# Substitutions in a minibinder against a Micrococcales universal stress protein

The target is a universal stress protein from Micrococcales.

Target sequence: MSTATITRDTRPILVGVDGSSTSVEALRTAGRLGAALNLPIRAVTTWVVDPGFGGYVPIDVTGPQEVAQEILDRALAVAFDGEPPVDLEAALVYGPAAPTLIEQSETASMMIVGSRGLGGFRGMLLGSVSVACVHHAHCPVLVIRPEERTADSA

Starting binder sequence: YKVNFVLEIDPEDDTLYIVFYGDEDDDGPESAELHFTLDEAEEFLEEYENGENFEEFSDPLAKLAKIFPKEFEQFFRILKAIVKVFR

Folding the sequences together gives this model.
Amino acid sequence: MSTATITRDTRPILVGVDGSSTSVEALRTAGRLGAALNLPIRAVTTWVVDPGFGGYVPIDVTGPQEVAQEILDRALAVAFDGEPPVDLEAALVYGPAAPTLIEQSETASMMIVGSRGLGGFRGMLLGSVSVACVHHAHCPVLVIRPEERTADSA
Amino acid sequence: YKVNFVLEIDPEDDTLYIVFYGDEDDDGPESAELHFTLDEAEEFLEEYENGENFEEFSDPLAKLAKIFPKEFEQFFRILKAIVKVFR
Repeated sequence: MSTATITRDTRPILVGVDGSSTSVEALRTAGRLGAALNLPIRAVTTWVVDPGFGGYVPIDVTGPQEVAQEILDRALAVAFDGEPPVDLEAALVYGPAAPTLIEQSETASMMIVGSRGLGGFRGMLLGSVSVACVHHAHCPVLVIRPEERTADSA
Repeated sequence: YKVNFVLEIDPEDDTLYIVFYGDEDDDGPESAELHFTLDEAEEFLEEYENGENFEEFSDPLAKLAKIFPKEFEQFFRILKAIVKVFR
């Protein structure tokens, strides 16, 4: 008889990746928490075709997808020094960032988002995507602040 | 009850801020907010794992545990992982 058969949530930790330093810190935090929780990580970069002020509506829609792939690949390399966790799934998903991440949260055990400013969730600005996720996600949300490189006092 | 809690760690003083969002049927403007230092969170986790009655904590935790025990267990696993990672 096994010592414990614990039914628990094994769904991944969801991280939205836009290439910002905040999303890199969210990835690093997800790596540490995934190891502690024994959960896989789902790193998602969203993409859309933007017909607006980038010029003409693109004839070749693979360009935005390729840019998103590069953003995701670079963020993973920076966050993990080129060695992402073996159980990390990287995915590109077509759609606007906030609605897409909120939908993805339906199959996640938690989501990690960053704050834009000092003070984090409680009184400072979150980005519009993070605000939407905090209020509408279908799973617990961890808000992290960008890591200060003077964290010697941490 | 909708399980939607938000956690933030303040790197200056290692304080965890935990907000529970209530259902849209709640009268309050938000749910409840809890503050733990990492030491207090560790103490709480130990008391829970020792089987102590946690109804002496805040009403949001007691309500979550009573109505949504799976989500309460998930909260404890996440909190335990945060304490381990950020200590």

All structures and binding outcomes described here are computational predictions, and none has been measured.

## 1. V6A+E30Y+A81D+V85L

V6A+E30Y+A81D+V85L is strongly disfavored by the calculation relative to the starting binder, which remains the parent sequence. In the parent, binder Val6 rests on target Val134, binder Ala81 on target Leu37, and binder Val85 on target Arg32 and Leu33, while binder Glu30 has no stable contact. The variant cannot be placed reliably. A charge beside the nonpolar target Leu37 may be costly, but that substitution is not isolated.

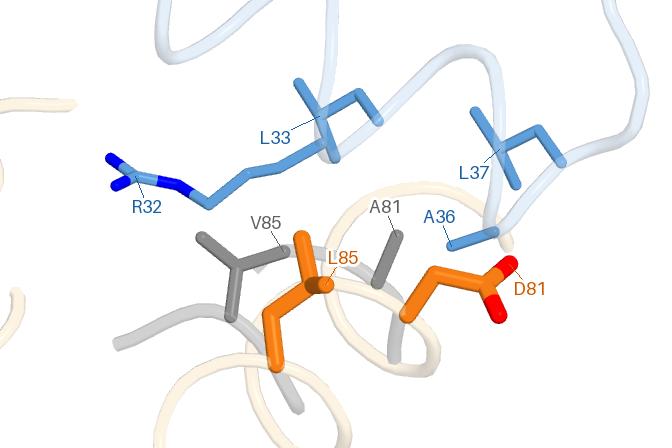
V85L and A81D near target Arg32, Leu33 and Leu37, with old side chains gray, new ones orange and target residues blue. In every panel, a dashed line is a polar contact in that particular model; the discussion ignores those that don't recur across predictions.

## 2. P11H+R77G

With P11H+R77G, the modelled interface deteriorates. Binder Pro11, in a loop, lies against target Arg145, whereas histidine finds no lasting partner. In the binder's third helix, replacing Arg77 with glycine leaves only a marginal contact with target Leu37. Glycine also tends to destabilize helices, which may matter more than either contact.

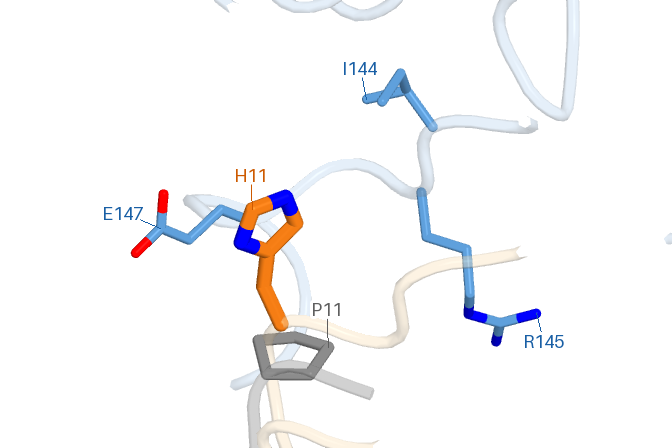
P11H beside target Ile144, Arg145 and Glu147.

## 3. N4Y+Y17G+Q74L+A81I

The predicted effect of N4Y+Y17G+Q74L+A81I is strongly negative, and no dependable binding geometry emerges. In the parent, binder Asn4 and Gln74 hydrogen-bond to the target backbone at Ala137 and Ser109, respectively, and binder Ala81 meets target Leu37. Removing the amides or crowding that leucine could contribute. Binder Tyr17 has no persistent target contact, but glycine there could weaken the second strand.

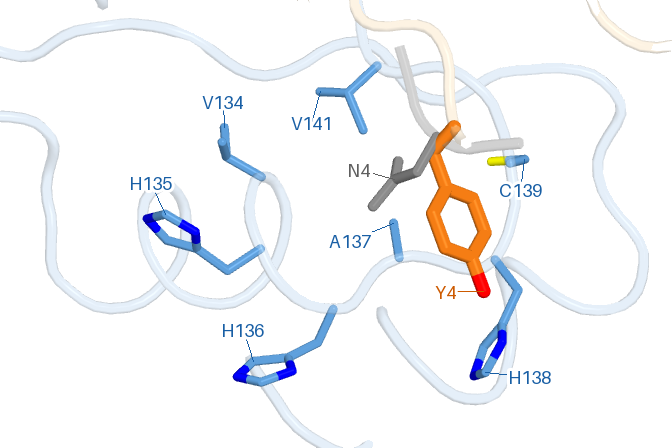
N4Y, with the variant overlaid on the parent's pose, near target Ala137, His138 and Cys139.

## 4. K2R+V6I+R77W+K84Y

K2R+V6I+R77W+K84Y leaves the modelled interface about as good as before and is not carried forward. Binder Ile6 keeps valine's contact with target Val134, and binder Trp77 meets target Ile6 in place of Leu37. Binder Tyr84 sits more fully on target Ala36 than lysine does, binder Arg2 grazes target His138, and binder Pro11 loses its packing against target Arg145. These changes may be individually minor or may cancel.

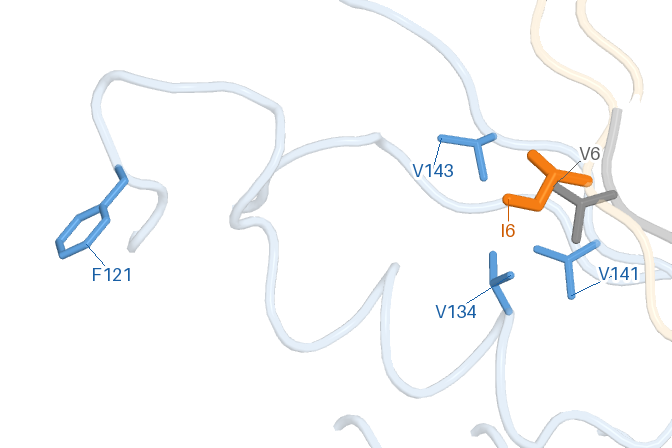
V6I among target Phe121, Val134, Val141 and Val143.

## 5. K2L+Y21S+K84A+F86V

The calculation disfavors K2L+Y21S+K84A+F86V. Binder Tyr21 covers target Val134 and His135, and binder Phe86 lies against target Thr29; neither smaller replacement keeps these contacts. Binder position 84 loses its light touch on target Ala36, binder Pro11 comes away from target Arg145, and binder position 2 stays unengaged. Loss of aromatic surface is a plausible cause.

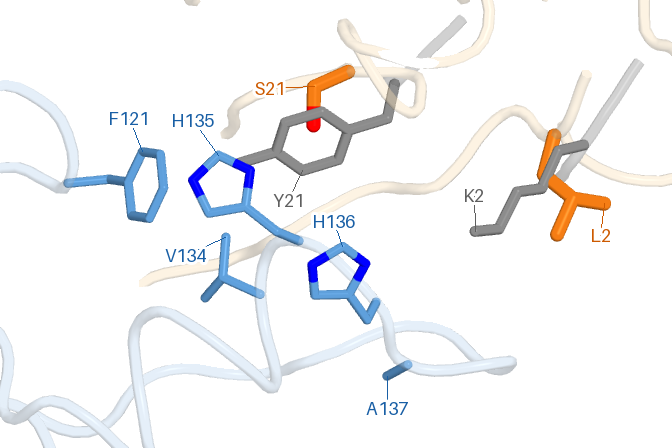
Y21S and K2L with target Phe121, Val134, His135 and Ala137.

## 6. L7M+D23M

L7M+D23M is favored by the calculation and becomes the parent sequence. Binder Met7, like leucine, forms backbone hydrogen bonds with target Val141 and Val143, pairing the binder's first strand with a target strand. Binder loop position 23 has no stable contact before or after, and binder Tyr21 loses its contact with target His135. The contacts do not explain the gain.

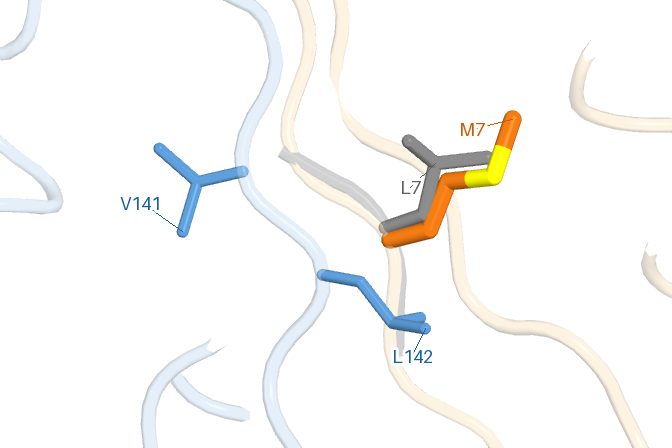
L7M beside target Val141 and Leu142.

## 7. V6A+E8S+I9L+G28S

The modelled interface improves with V6A+E8S+I9L+G28S, and all four substitutions join the parent sequence. Beforehand, binder Val6 contacts target Phe121, Val134 and Val141; alanine retains only Val134. Binder Glu8 lies against target Gly120, Val143 and Arg145 and hydrogen-bonds to the backbone of target Phe121. Serine bonds instead to the backbone of target Val143 while staying against Arg145. Binder position 9 remains peripheral and position 28 unengaged.

Elsewhere, binder Met7 gains packing with target Leu142 and binder Tyr21 with target Val134 and His135, while binder Pro11 loosens from target Arg145. Smaller side chains may let the paired strands settle together, although no single substitution can be credited.

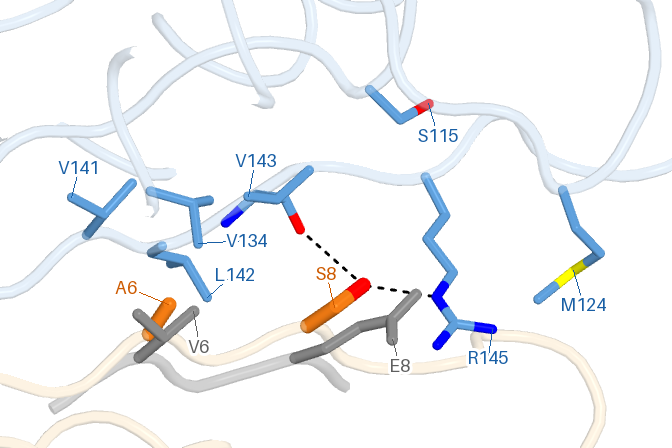
E8S and V6A with target Val134, Val141, Val143 and Arg145.

## 8. E12K+Q74K

The predicted effect of E12K+Q74K is neutral, so the parent sequence stays. Binder Lys74 keeps glutamine's contact with target Pro140 and adds a salt bridge to target Asp9 and a hydrogen bond to the target backbone at Ser109. It also approaches target Arg11, whose like charge may offset these gains. Binder position 12 loses a faint contact with target Glu148.

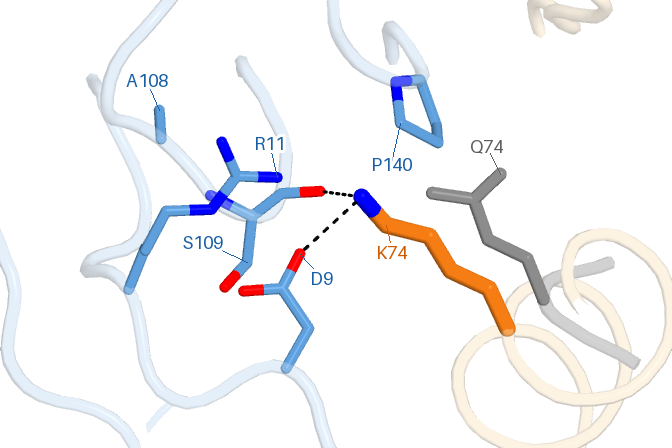
Q74K among target Asp9, Arg11, Ser109 and Pro140.

## 9. F5R+Y17L

With F5R+Y17L, the modelled interface deteriorates sharply. Binder Arg5 preserves phenylalanine's contact with target Pro140 and its backbone pairing with target Val141, while binder position 17 brushes target Arg122 instead of Arg145. However, binder Asn4, Met7 and Arg77 lose their respective contacts with target Cys139, Leu142 and Leu37. A flexible, charged side chain probably fits against proline less well than an aromatic ring, though Y17L may contribute.

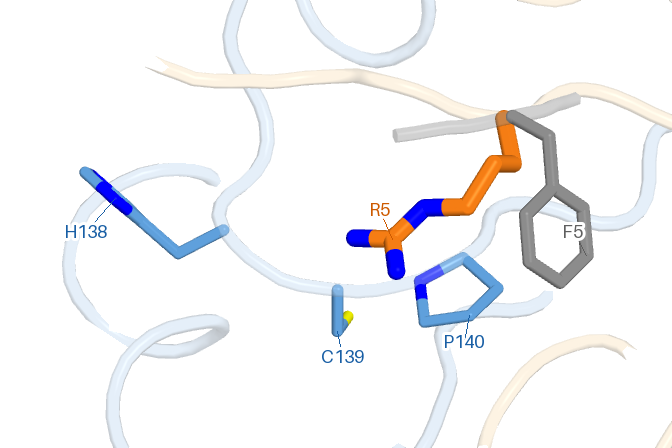
F5R beside target His138, Cys139 and Pro140.

## 10. F5H+M7Q+P11M+R77K

F5H+M7Q+P11M+R77K is heavily disfavored by the calculation, and the binder shifts. Binder His5 loses backbone pairing with target Val141, and binder Gln7 loses target Leu142 and Val143. Hydrogen bonds from binder Asn4 and Ser8 disappear, binder Lys77 only skims target Leu37, and binder position 11 stays marginal. New contacts from binder Gln74 to target Ser109 and binder Ile82 to target Leu33 do not compensate. Polar replacements at two nonpolar strand positions likely disturb the pairing.

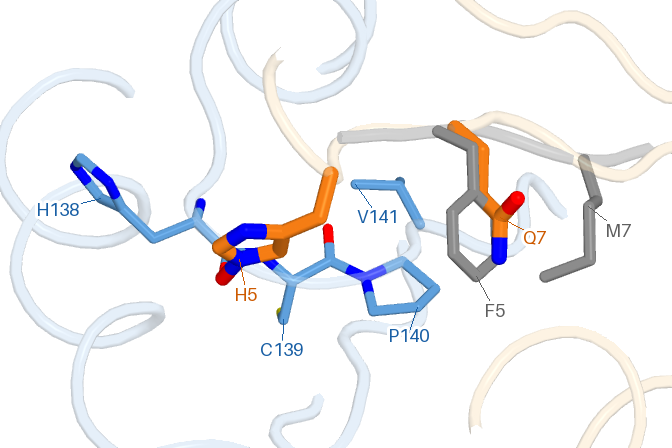
M7Q and F5H, with the old binder overlaid on the new pose, near target Pro140 and Val141.

## 11. Y21F+R77H

Y21F+R77H is neither favored nor disfavored by the calculation and is not retained. Binder Phe21 keeps tyrosine's contact with target Val134 but not His135, and binder His77 has less contact with target Leu37 than arginine does. This suggests that neither the tyrosine hydroxyl nor the arginine is essential.

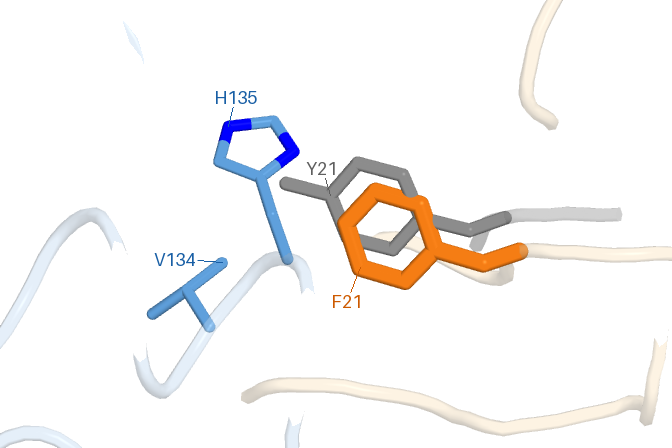
Y21F beside target Val134 and His135.

## 12. N4D+S8V+R77K+F86Y

N4D+S8V+R77K+F86Y has a negative predicted effect. Binder Asp4 touches target Cys139 but lacks asparagine's hydrogen bonds to the target backbone at Ala137 and Cys139. Binder Val8 gives up serine's hydrogen bond and lies against target Leu126, Val143 and Arg145. Binder Lys77 still reaches target Leu37.

Binder Tyr86 adds a hydrogen bond to target Thr29, and binder Leu9 pairs with the target backbone at Val143 and Arg145. Yet binder Met7 leaves target Leu142, and binder Val85 loses its backbone bond to target Arg32. Losing the donors at binder positions 4 and 8 may outweigh the additions.

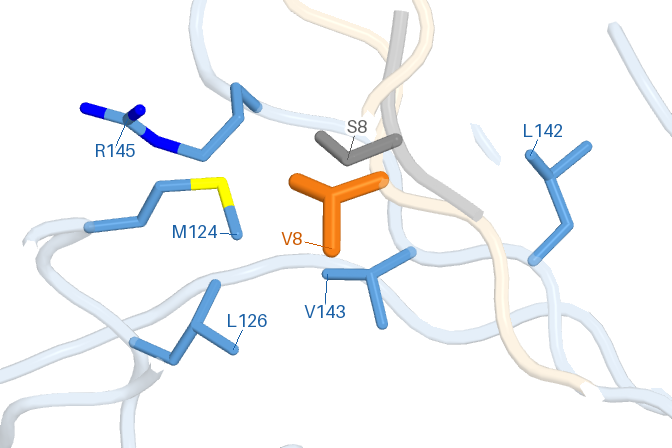
S8V among target Leu126, Val143 and Arg145.

## 13. Q74I+V85M

The modelled interface deteriorates with Q74I+V85M. Binder Ile74 retains little of glutamine's contact with target Pro140. Binder Met85 reaches target Thr29 as well as Arg32 and Leu33, but lacks valine's backbone bond to Arg32. Binder Phe86, Met7 and Tyr21 lose target Thr29, Leu142 and His135, respectively. The longer methionine may displace its aromatic neighbor, although Q74I could also be responsible.

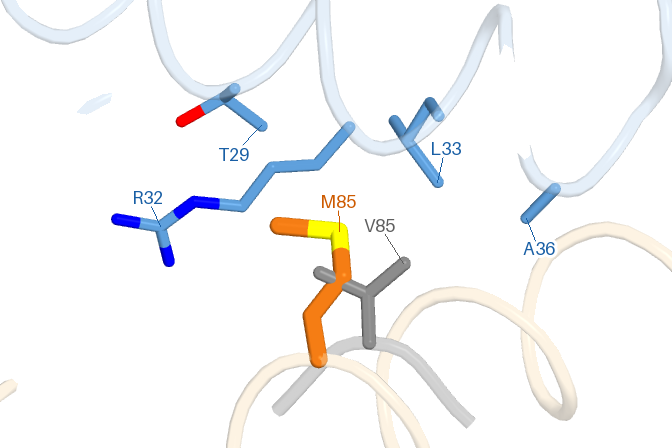
V85M with target Thr29, Arg32, Leu33 and Ala36.

## 14. F5H+A6K+M7L+D10N

For F5H+A6K+M7L+D10N, the predicted effect is strongly negative. Binder positions 5, 6 and 7 keep their partners, but neutral Asn10 loses the salt bridge that binder Asp10 makes with target Arg145. Binder Asn4 and Ser8 also lose their hydrogen bonds to the target backbone. The missing charge pair, a lysine against nonpolar target Val134 and a more polar ring on target Pro140 are all plausible costs.

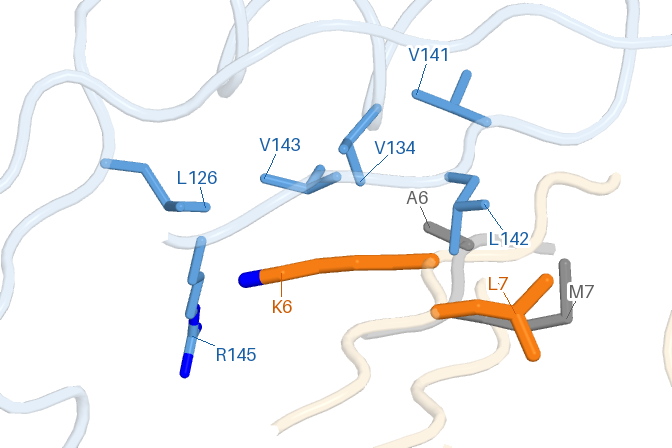
M7L and A6K near target Val134, Val141, Leu142 and Val143.

## 15. F5L+A6S+E12Y+Y21D

The calculation disfavors F5L+A6S+E12Y+Y21D. Binder Leu5 and Ser6 preserve the parent's contacts, and binder Tyr12 is unengaged. Binder Asp21 loses target Val134 and scarcely reaches His135, suggesting that a short acid cannot replace a ring on this patch. Binder Asn4 bonds to the target backbone at His135 instead of Ala137 and Cys139, and binder Arg77 gains a bond to the backbone of target Asp9.

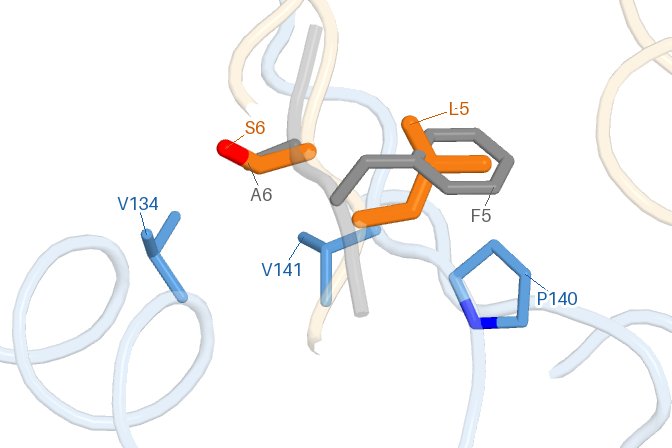
F5L and A6S with target Val134, Pro140 and Val141.

## 16. F5L+F86I

With F5L+F86I, the modelled interface deteriorates severely. Binder Leu5 still meets target Pro140 and Val141, but binder Ile86 loses target Thr29. Binder Pro11 gains contact with target Arg145, while links from binder Asn4, Met7 and the Val85 backbone to target Cys139, Leu142 and Arg32, respectively, are lost. Hydrophobicity alone appears insufficient to replace phenylalanine at one or both positions.

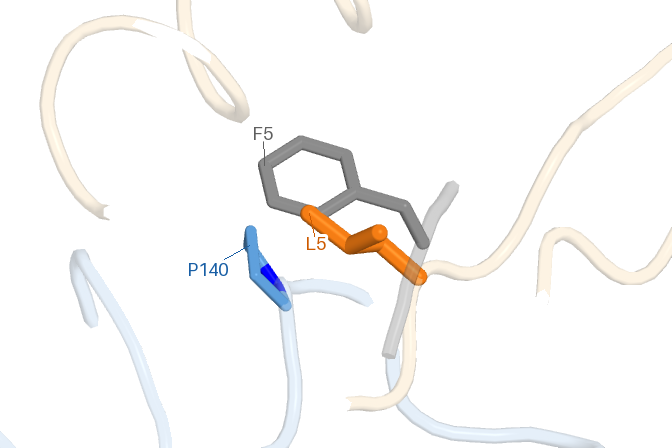
F5L beside target Pro140.

## 17. F5E+L9A+D10E+F86L

F5E+L9A+D10E+F86L is strongly disfavored by the calculation, and its placement is too uncertain to assign contacts. In the parent, binder Phe5, Asp10 and Phe86 engage target Pro140, Arg145 and Thr29, respectively, while binder Leu9 is peripheral. Removing both rings, one in exchange for a charge, is a likely but unisolated cause.

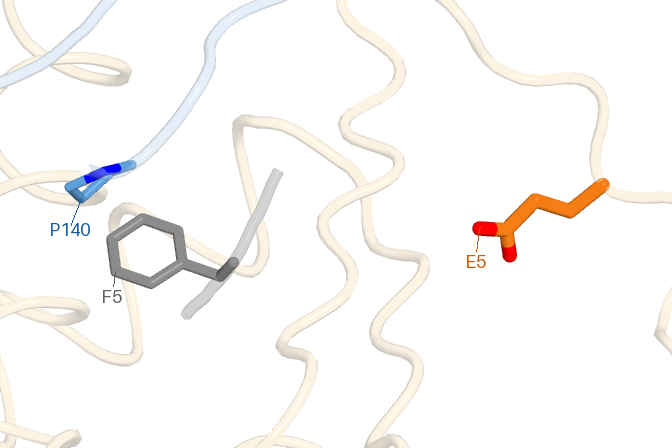
F5E, with the variant overlaid on the parent's pose, beside target Pro140.

## Final design and target preferences

The best design is variant 7, which carries V6A+L7M+E8S+I9L+D23M+G28S relative to the start. The calculation favors it by a large margin over the starting binder, and its interface is predicted with confidence.

Final binder sequence: YKVNFAMSLDPEDDTLYIVFYGMEDDDSPESAELHFTLDEAEEFLEEYENGENFEEFSDPLAKLAKIFPKEFEQFFRILKAIVKVFR

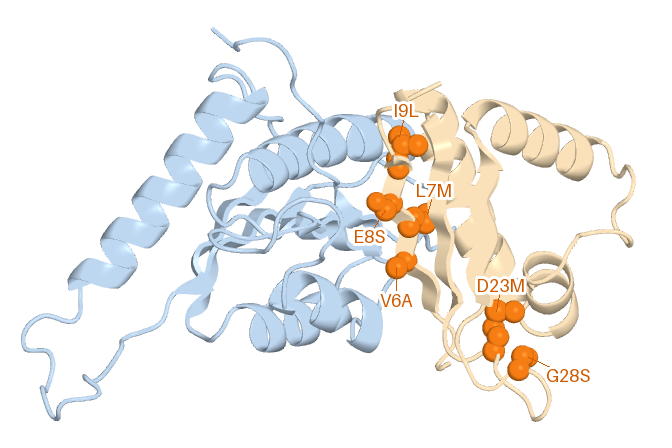
The final complex, with the target pale blue, the binder pale orange and side chains that differ from the start as orange spheres.

The predictions favor a binder strand that pairs with the target backbone at Val141 and Val143. Along that strand, they favor Asn4 for hydrogen bonds to the target backbone, Phe5 against target Pro140, Met7 against target Leu142 and Asp10 opposite target Arg145. Small residues at binder positions 6 and 8, alanine and serine, are favored as part of a group of substitutions.

Beyond the strand, the predictions favor an aromatic ring at binder position 21 over target Val134. The binder's third helix supplies a largely nonpolar face: Ile78 on target Met110 and Pro140, a small Ala81 on target Leu37, Val85 on target Arg32 and Leu33, and Phe86 on target Thr29. Binder position 74 appears to accept glutamine or lysine, and position 77 tolerates several large side chains.

Every variant that replaces binder Phe5 or Phe86 is disfavored, although always alongside other substitutions. With the same caveat, the predictions argue against charges facing nonpolar target residues, glycine within binder strands or helices, and extra contacts gained at the expense of the first strand's side-chain hydrogen bonds.